Working Through a Nanobody Interface on Aspartate 1-Decarboxylase

The target is bacterial aspartate 1-decarboxylase, and the binder is a nanobody, a single antibody domain. Both the structures and the binding outcomes here are computed, not measured, and any of them could be wrong.

Target sequence: MRILLKSKIHNAIVKDANPEYEGSITIPKKLMEEADIIEGEQVHIYNITNGNRLITYAIEGQDDTTIAINGAAAKLCFPSDRIIIVAYGIYSEEEAKTHKPKIIVVDNNNRIIRKIGK
Starting binder sequence: QVQLQESGGGLVQPGGSLRLSCAASGRTFSDYAMSWFRQAPGKEREFVATAFSFEDFTFYADSVQGRFTVSRDNAKNTVYLQMNSLKPEDTAVYYCAIEDLLSVDPGYDYWGQGTQVTVSS

Folding the sequences together gives this model.
Amino acid sequence: MRILLKSKIHNAIVKDANPEYEGSITIPKKLMEEADIIEGEQVHIYNITNGNRLITYAIEGQDDTTIAINGAAAKLCFPSDRIIIVAYGIYSEEEAKTHKPKIIVVDNNNRIIRKIGK
Amino acid sequence: QVQLQESGGGLVQPGGSLRLSCAASGRTFSDYAMSWFRQAPGKEREFVATAFSFEDFTFYADSVQGRFTVSRDNAKNTVYLQMNSLKPEDTAVYYCAIEDLLSVDPGYDYWGQGTQVTVSS
């Protein structure tokens, strides 16, 4: 079995931070669908703006553009920060031979501008 | 491996302009981002601008929006940062970095050595 990159949302903007909420990242449903991320899935966040890295889980957002950092993660990612959101998958050796990640790049309003890979 | 070399830094008066270059050599990427970061003395490194390898998409930090322009010359494997209306707050070491967008370890994989920009009277 191998752990491979499954999903990447690149160039996303943190719109809101809610330190009082349970730890998670809120992601627009459209972005989750296009990047193959489901509610409750573990995600890693790499903060382009400040270099911080963290692990949390994804929850679906109701609007089209809001990415919000919730809970203790709000100590590492702040409104206006530019981030990368990734998910990894576990693959057999056979699946790994043909695996391709789903990668999307978004604009400053968190709208998709490019899909790369599968 | 990829090597990045910045150039074009220097001393400039407030309101002046500079153009930075970052030349990449070595491995070629099909889908990549080249970015500029800067670090002032005693401060954290901060994002400045990004150029993607596709469709001329560029993005800027709020602090430089409208004053800086990033561009690419694919034939020369070079990214540029045109800095206009420079302010003392723009004084920093400027770094370029490249990320292979297909990389399993997200973040910028390769960094240049940096070039100093100083804006003062």
């Amino acid at each position: 079995m191998r752990i491979l990159l499954k999903s990447k949302i690149h160039n996303a903007i943190v719109k809101d931070a809610n330190p009082e909420y349970e730890g998670s990242i809120t992601i627009p449903k459209k972005l989750m669908e296009e990047a193959d991320i489901i509610e409750g899935e573990q995600v890693h966040i790499y903060n382009i703006t400040n270099g911080n890295r963290l692990i949390t889980y994804a929850i679906e957002g109701q609007d089209d553009t809001t990415i919000a950092i919730n809970g203790a993660a709000a100590k590492l990612c702040f409104p206006s920060d530019r981030i990368i959101i990734v998910a990894y998958g576990i693959y057999s050796e056979e699946e790994a031979k043909t695996h391709k990640p789903k990668i999307i790049v978004v604009d400053n309003n968190n709208r998709i501008i490019r899909k790369i890979g599968k | 491996q990829v090597q990045l070399q910045e150039s074009g830094g220097g001393l400039v008066q407030p309101g002046g302009s500079l153009r930075l270059s970052c030349a990449a050599s070595g491995r070629t990427f099909s889908d990549y981002a080249m970015s500029w970061f800067r670090q002032a003395p005693g401060k954290e490194r901060e994002f400045v601008a990004t150029a993607f390898s596709f469709e001329d998409f560029t993005f800027y930090a709020d602090s430089v929006q409208g004053r800086f322009t990033v561009s690419r010359d694919n034939a020369k494997n070079t990214v540029y940062l045109q800095m206009n209306s420079l302010k003392p707050e723009d004084t920093a070491v400027y770094y370029c970095a490249i990320e292979d967008l297909l990389s399993v370890d997200p973040g910028y994989d390769y960094w240049g050595q940096g070039t100093q920009v100083t804006v003062s009277s």

Residues are numbered sequentially along each chain shown, not by an antibody scheme. The modelled site on the target is mostly strands, with I84, V86, V105, I113 and I116 offering greasy surface and K8, R53, R82 and R114 offering positive charge. Loop residues I48, N50, D107 and N108 lie around it. The starting binder meets this with phenylalanines from its framework (F37, F47) and CDR2 (F52, F54, F57, F59), and with acids that pair with target bases: D31 with R114, E99 with K8, D105 with R53. In CDR3, L101 and S103 make backbone hydrogen bonds to K8, V104 makes one to Y88, and P106 makes one to R53. This is the first baseline; each round changes the current baseline and is compared with it.

How do D31W in CDR1 and P106R in CDR3, made together, change predicted binding to the target? They erode it badly, and the baseline stays. D31 had paired with target R114 and touched I116, while P106 had sat against Y46, I84 and V86. With both replaced, the model gives no trustworthy placement. One likely factor is that R106 brings positive charge towards target R53, but the pair cannot be separated.

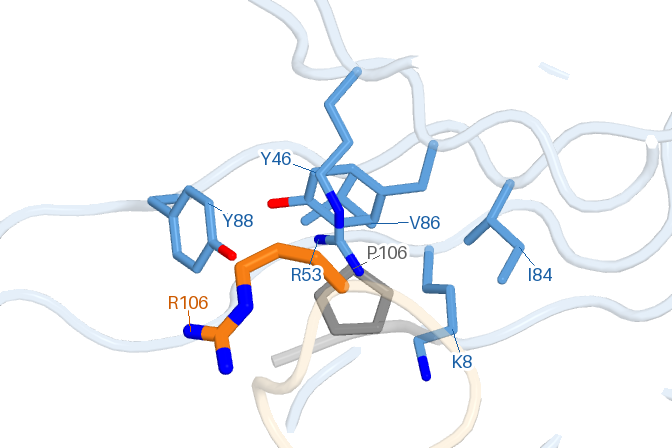
Close-up of the binder change P106R, with the old side chain gray, the new one orange and target residues K8, Y46, R53, I84, V86 and Y88 blue. The close-ups each come from a single predicted structure, whose polar contacts are dashed; the description keeps to bonds found in a majority of the models.

What is the verdict on D31E with L101F: a help, a hindrance, or neither for predicted binding? A hindrance, and the baseline is kept. E31 keeps both the salt bridge to target R114 and the contact with I116. F101 still reaches H10 and I116 and adds V105, but the backbone hydrogen bond from position 101 to K8 goes. F37 and F47 also lose I48. The bulkier F101 may disturb the fit, though either change could share the blame.

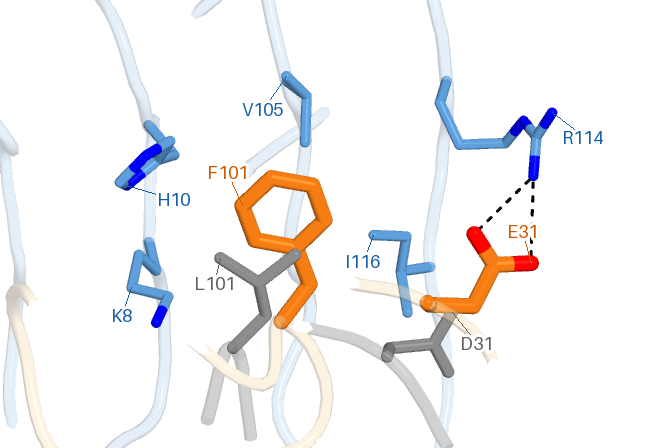
Close-up of the binder changes L101F and D31E, with target residues K8, H10, V105, R114 and I116.

True or false: D31L with P106Q strengthens predicted binding to the target? False; binding gets weaker, and the baseline stands. L31 cannot pair with target R114 and makes only slight contact with I116. Q106 keeps Y46, V86 and the backbone hydrogen bond to R53, but loses I84. E55 picks up a salt bridge with R114, which evidently does not make up the difference. Losing the charge at position 31 is a plausible part of the cost.

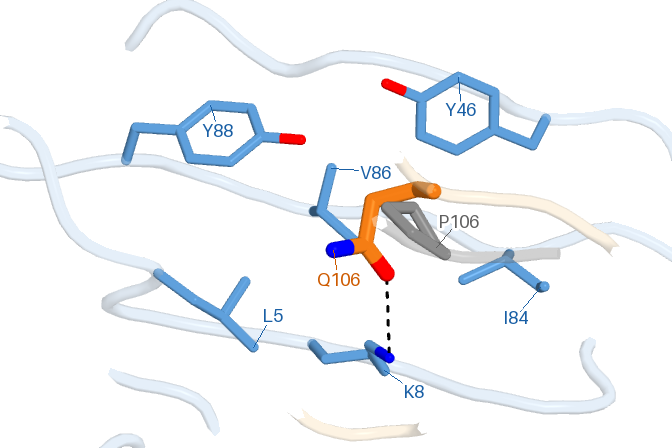
Close-up of the binder change P106Q, with target residues L5, K8, Y46, I84, V86 and Y88.

How does P106Y, made alone, change predicted binding? It leaves it about as it was, so the baseline does not move. Y106 gives up target I84 and V86 and the backbone hydrogen bond to R53, yet it still lies against Y46 and now against R53 too. The tyrosine's large ring perhaps repays in new contact what the proline's removal costs.

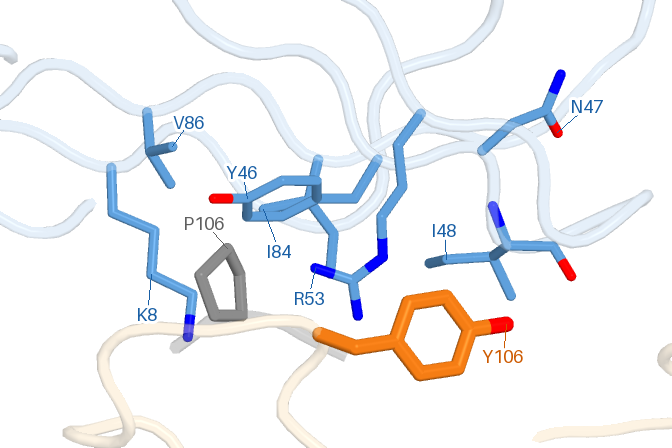
Close-up of the binder change P106Y, with target residues K8, Y46, N47, I48, R53, I84 and V86.

Would D31Y in CDR1 with F57E in CDR2 be a help, a hindrance, or neither for binding, as modelled? A help, and the design carrying both becomes the new baseline. Y31 gives up the salt bridge with target R114 but keeps I116. E57 has only faint contact with D107 and I113, where F57 had packed on I113. Meanwhile F54 gains I116 and a backbone hydrogen bond to R114. Those gains may offset the lost salt bridge, but the contacts do not show which change deserves the credit.

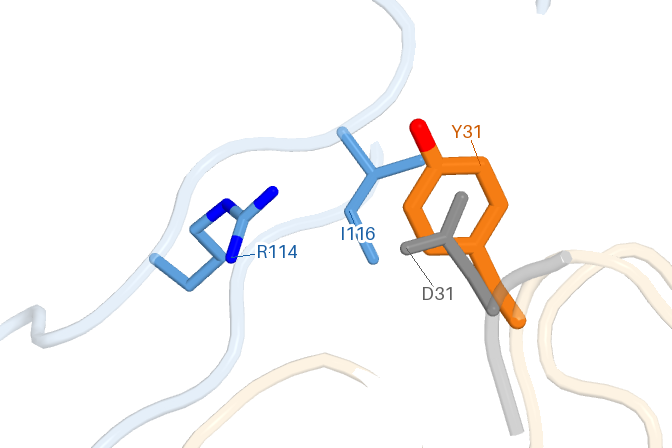
Close-up of the binder change D31Y, with target residues R114 and I116.

True or false: against this new baseline, F59L in CDR2 with L101I in CDR3 strengthens predicted binding? False; binding drops sharply, and the baseline is retained. F59 had covered target N11, D107 and I113, whereas L59 keeps only D107. I101 preserves the backbone hydrogen bond to K8 and the contact with H10, and adds I103. The loss of the broad aromatic ring at 59 looks the likelier cause, though the pair leaves this open.

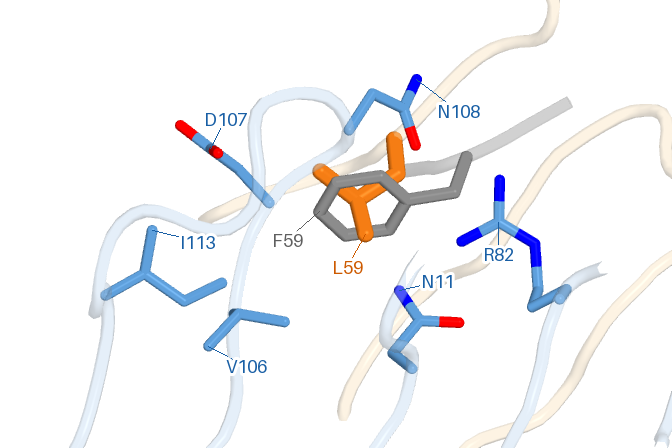
Close-up of the binder change F59L, with target residues N11, R82, V106, D107, N108 and I113.

In brief, what do S103D and G107M, both in CDR3, do to predicted binding? Very little; it stays about level and the baseline is unchanged. D103 loses its backbone hydrogen bond to target K8 and sits only loosely near L5 and K8. M107, unlike the bare glycine, has a side chain to lay against Y46 and R53, although P106 loses its backbone hydrogen bond to R53. Gains and losses may simply cancel.

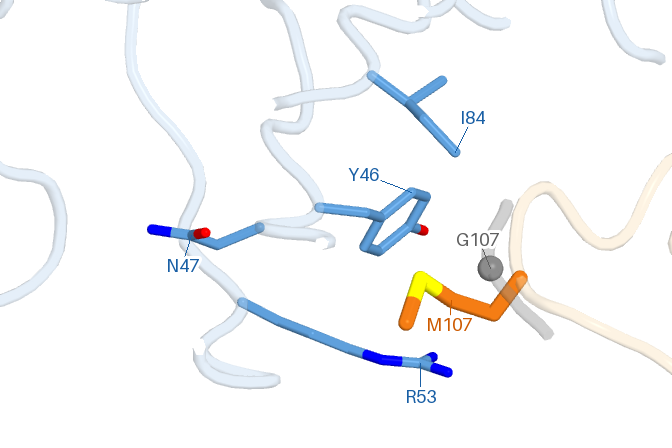
Close-up of the binder change G107M, with target residues Y46, N47, R53 and I84.

Help, hindrance, or neither: what is the predicted verdict on F59Q with G107L? A serious hindrance, so the baseline carries on. F59 had rested on target N11, D107 and I113, and G107 had only brushed Y46, R53 and I84. The model now finds no dependable arrangement. Q59 is polar and has no ring to cover that surface, a reasonable suspect, but L107 changes at the same time.

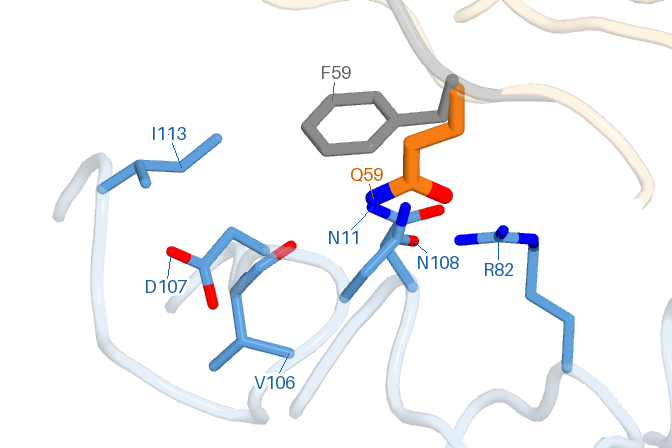
Close-up of the binder change F59Q, the variant laid onto the earlier design's pose, with target residues N11, R82, V106, D107, N108 and I113.

True or false: L101Y with Y108W, both in CDR3, strengthens binding in the model? False; binding is expected to be far weaker, and neither change is kept. L101 had contributed a backbone hydrogen bond to target K8 and contact with H10, while Y108 had packed on I48. Both new side chains are larger than the old ones, so crowding is possible, but with no reliable pose the contacts cannot confirm it.

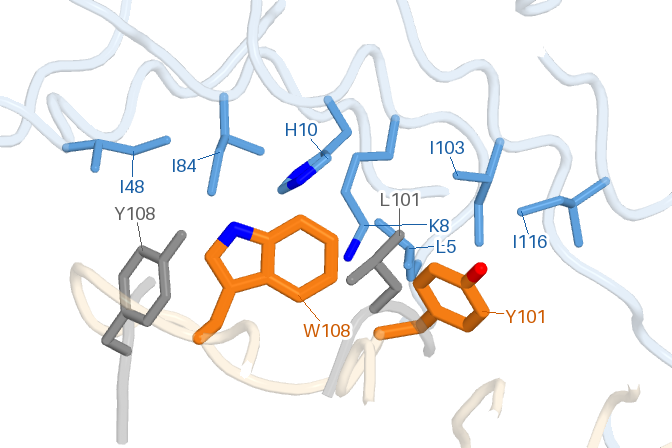
Close-up of the binder changes L101Y and Y108W, with target residues L5, K8, H10, I48, I84, I103 and I116.

How do Y31I in CDR1 and E99L in CDR3 together alter predicted binding? They damage it severely, and the baseline remains. E99 had formed a salt bridge with target K8 and a hydrogen bond to H10; Y31 had packed on I116. Leucine has no charge to offer K8, which probably matters, but the loss of the tyrosine ring may count as well. The model cannot place this variant with any assurance.

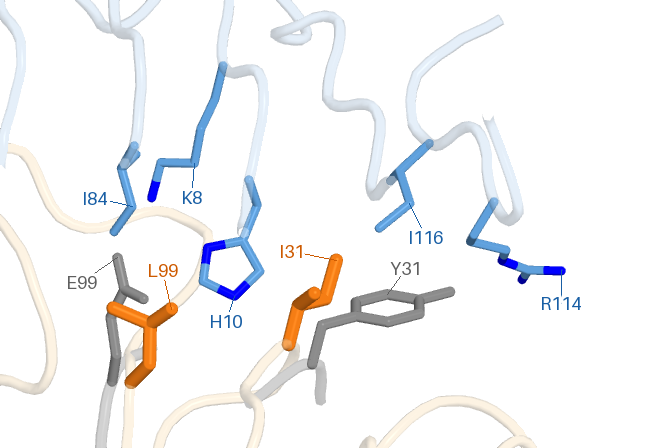
Close-up of the binder changes E99L and Y31I, with target residues K8, H10, I84, R114 and I116.

Is L101T, made alone, a help, a hindrance, or neither for predicted binding? A hindrance, and a large one; the baseline holds. L101 had packed on target H10 and made its backbone hydrogen bond to K8. Threonine is smaller and more polar, so it probably fills this greasy spot less well. Here no second change clouds the result, though the pose itself is lost.

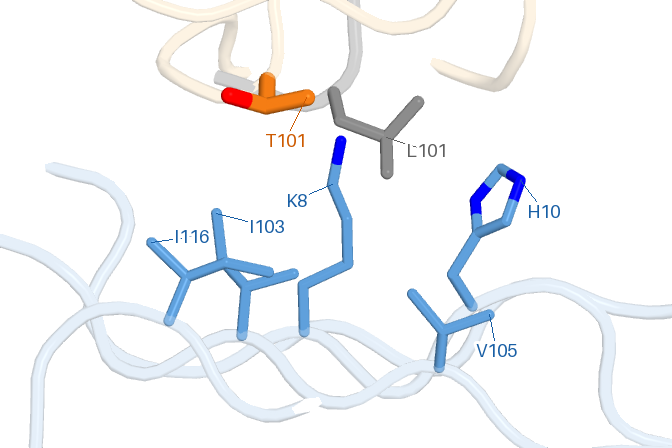
Close-up of the binder change L101T, with target residues K8, H10, I103, V105 and I116.

True or false: F52Y in CDR2 with L101E in CDR3 makes predicted binding stronger? False; it becomes much weaker, and the baseline is not replaced. F52 had packed on target H10, N11 and V105, next to L101 on H10. F52Y adds only a hydroxyl, whereas L101E puts a charge where a greasy side chain had been. The second is the more drastic swap and may do more of the harm, but no dependable pose remains to test that.

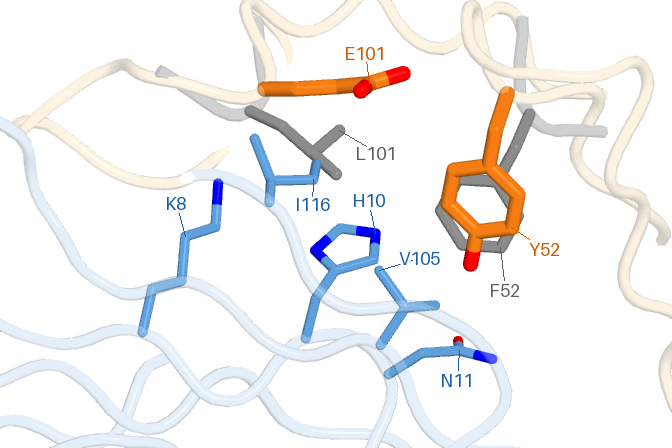
Close-up of the binder changes F52Y and L101E, with target residues K8, H10, N11, V105 and I116.

What does F59N, on its own, do to predicted binding? It cuts it heavily, leaving the baseline in place. F59 had covered target N11, D107 and I113. Asparagine is small and polar, so it presumably cannot cover the same surface, and the model loses its confident placement. This time the loss belongs to position 59 alone.

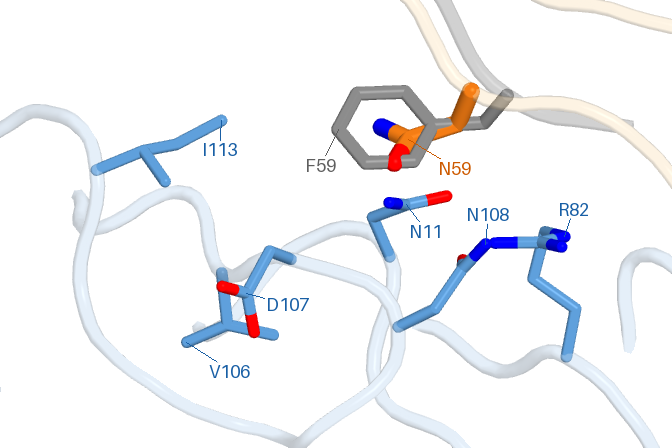
Close-up of the binder change F59N, with target residues N11, R82, V106, D107, N108 and I113.

And V104A, a single change in CDR3: help, hindrance, or neither, by prediction? A help, and the design with A104 becomes the baseline. V104 had packed on target L5 while its backbone bonded to Y88. A104 keeps the hydrogen bond and drops the packing. The listed contacts therefore do not explain the gain; a smaller side chain may simply fit more easily.

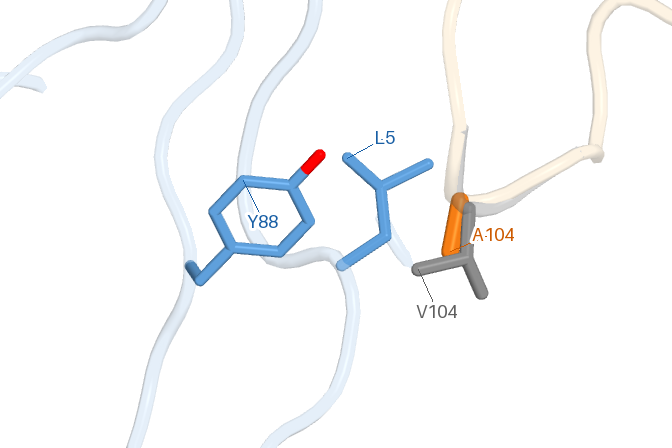
Close-up of the binder change V104A, with target residues L5 and Y88.

True or false: F59V with A104S strengthens predicted binding? False; binding falls a long way, and the baseline keeps A104 and F59. V59 holds on to target N11 but loses D107, N108 and I113. S104 retains the backbone hydrogen bond to Y88. Nearby, F54 loses its backbone hydrogen bond to R114. Valine's small side chain is the likelier weakness, although serine is not cleared.

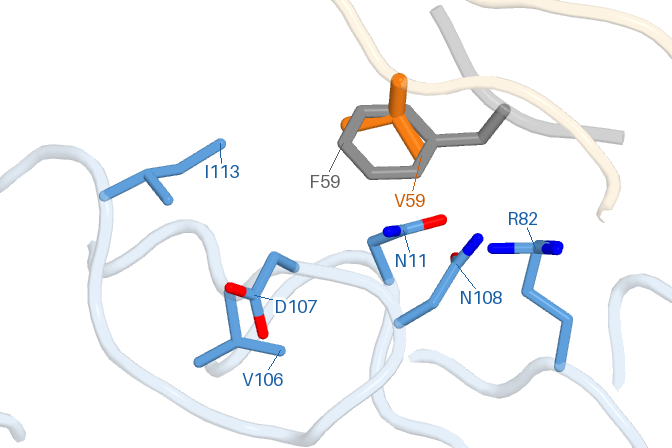
Close-up of the binder change F59V, with target residues N11, R82, V106, D107, N108 and I113.

How does F59R, alone, change predicted binding to the target? It erodes it greatly, and the baseline stays. R59 hydrogen-bonds to the backbone of target V106, but it gives up the packing on N11, D107, N108 and I113 and places its positive charge close to R82. That repulsion, on top of the lost ring, probably outweighs the new bond, even though E55 gains a salt bridge with R114.

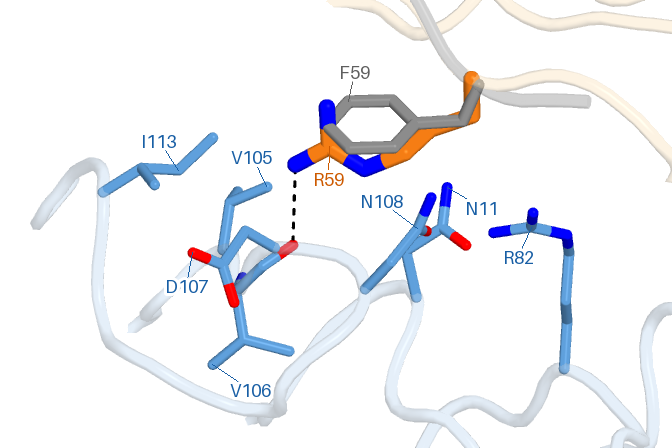
Close-up of the binder change F59R, with target residues N11, R82, V105, V106, D107, N108 and I113.

The best design overall carries D31Y, F57E and V104A, and is predicted to bind far better than the start.

Final binder sequence: QVQLQESGGGLVQPGGSLRLSCAASGRTFSYYAMSWFRQAPGKEREFVATAFSFEDETFYADSVQGRFTVSRDNAKNTVYLQMNSLKPEDTAVYYCAIEDLLSADPGYDYWGQGTQVTVSS

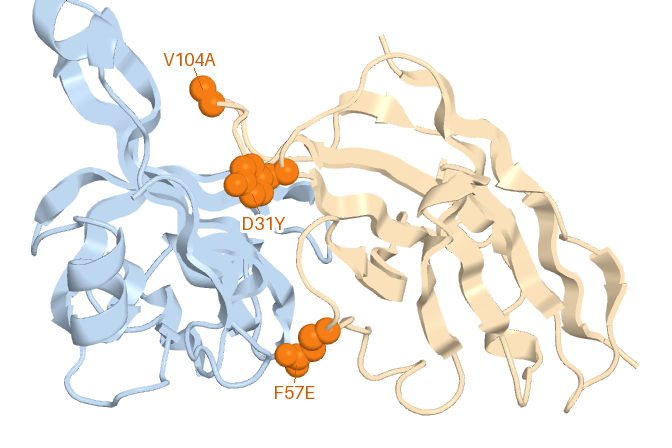
The whole final complex, with the target pale blue, the binder pale orange and the side chains that differ from the start shown as orange spheres.

What, then, does this target want from a binder? The predictions favor a broad aromatic at position 59, against target N11, D107, N108 and I113. Leucine, glutamine, asparagine, valine and arginine all do far worse there, and asparagine and arginine do so as lone changes. They also favor leucine at 101, beside K8 and H10: threonine alone fails badly, and the other replacements fail in pairs. At 104 a small alanine is preferred to valine, while serine remains unresolved.

Position 31 is less settled. Tyrosine against I116 is in the best design, but it arrived with F57E, so neither can be credited separately. Position 106 tolerates tyrosine as well as proline; glutamine and arginine appear only in losing pairs. An acid at 99 is worth keeping for K8, though its one replacement was also paired. D105, facing R53, and the phenylalanines at 37, 47 and 54 look useful from their contacts but were never changed. Above all, the predictions advise against polar or undersized side chains at 59, and against positive charge there, near R82.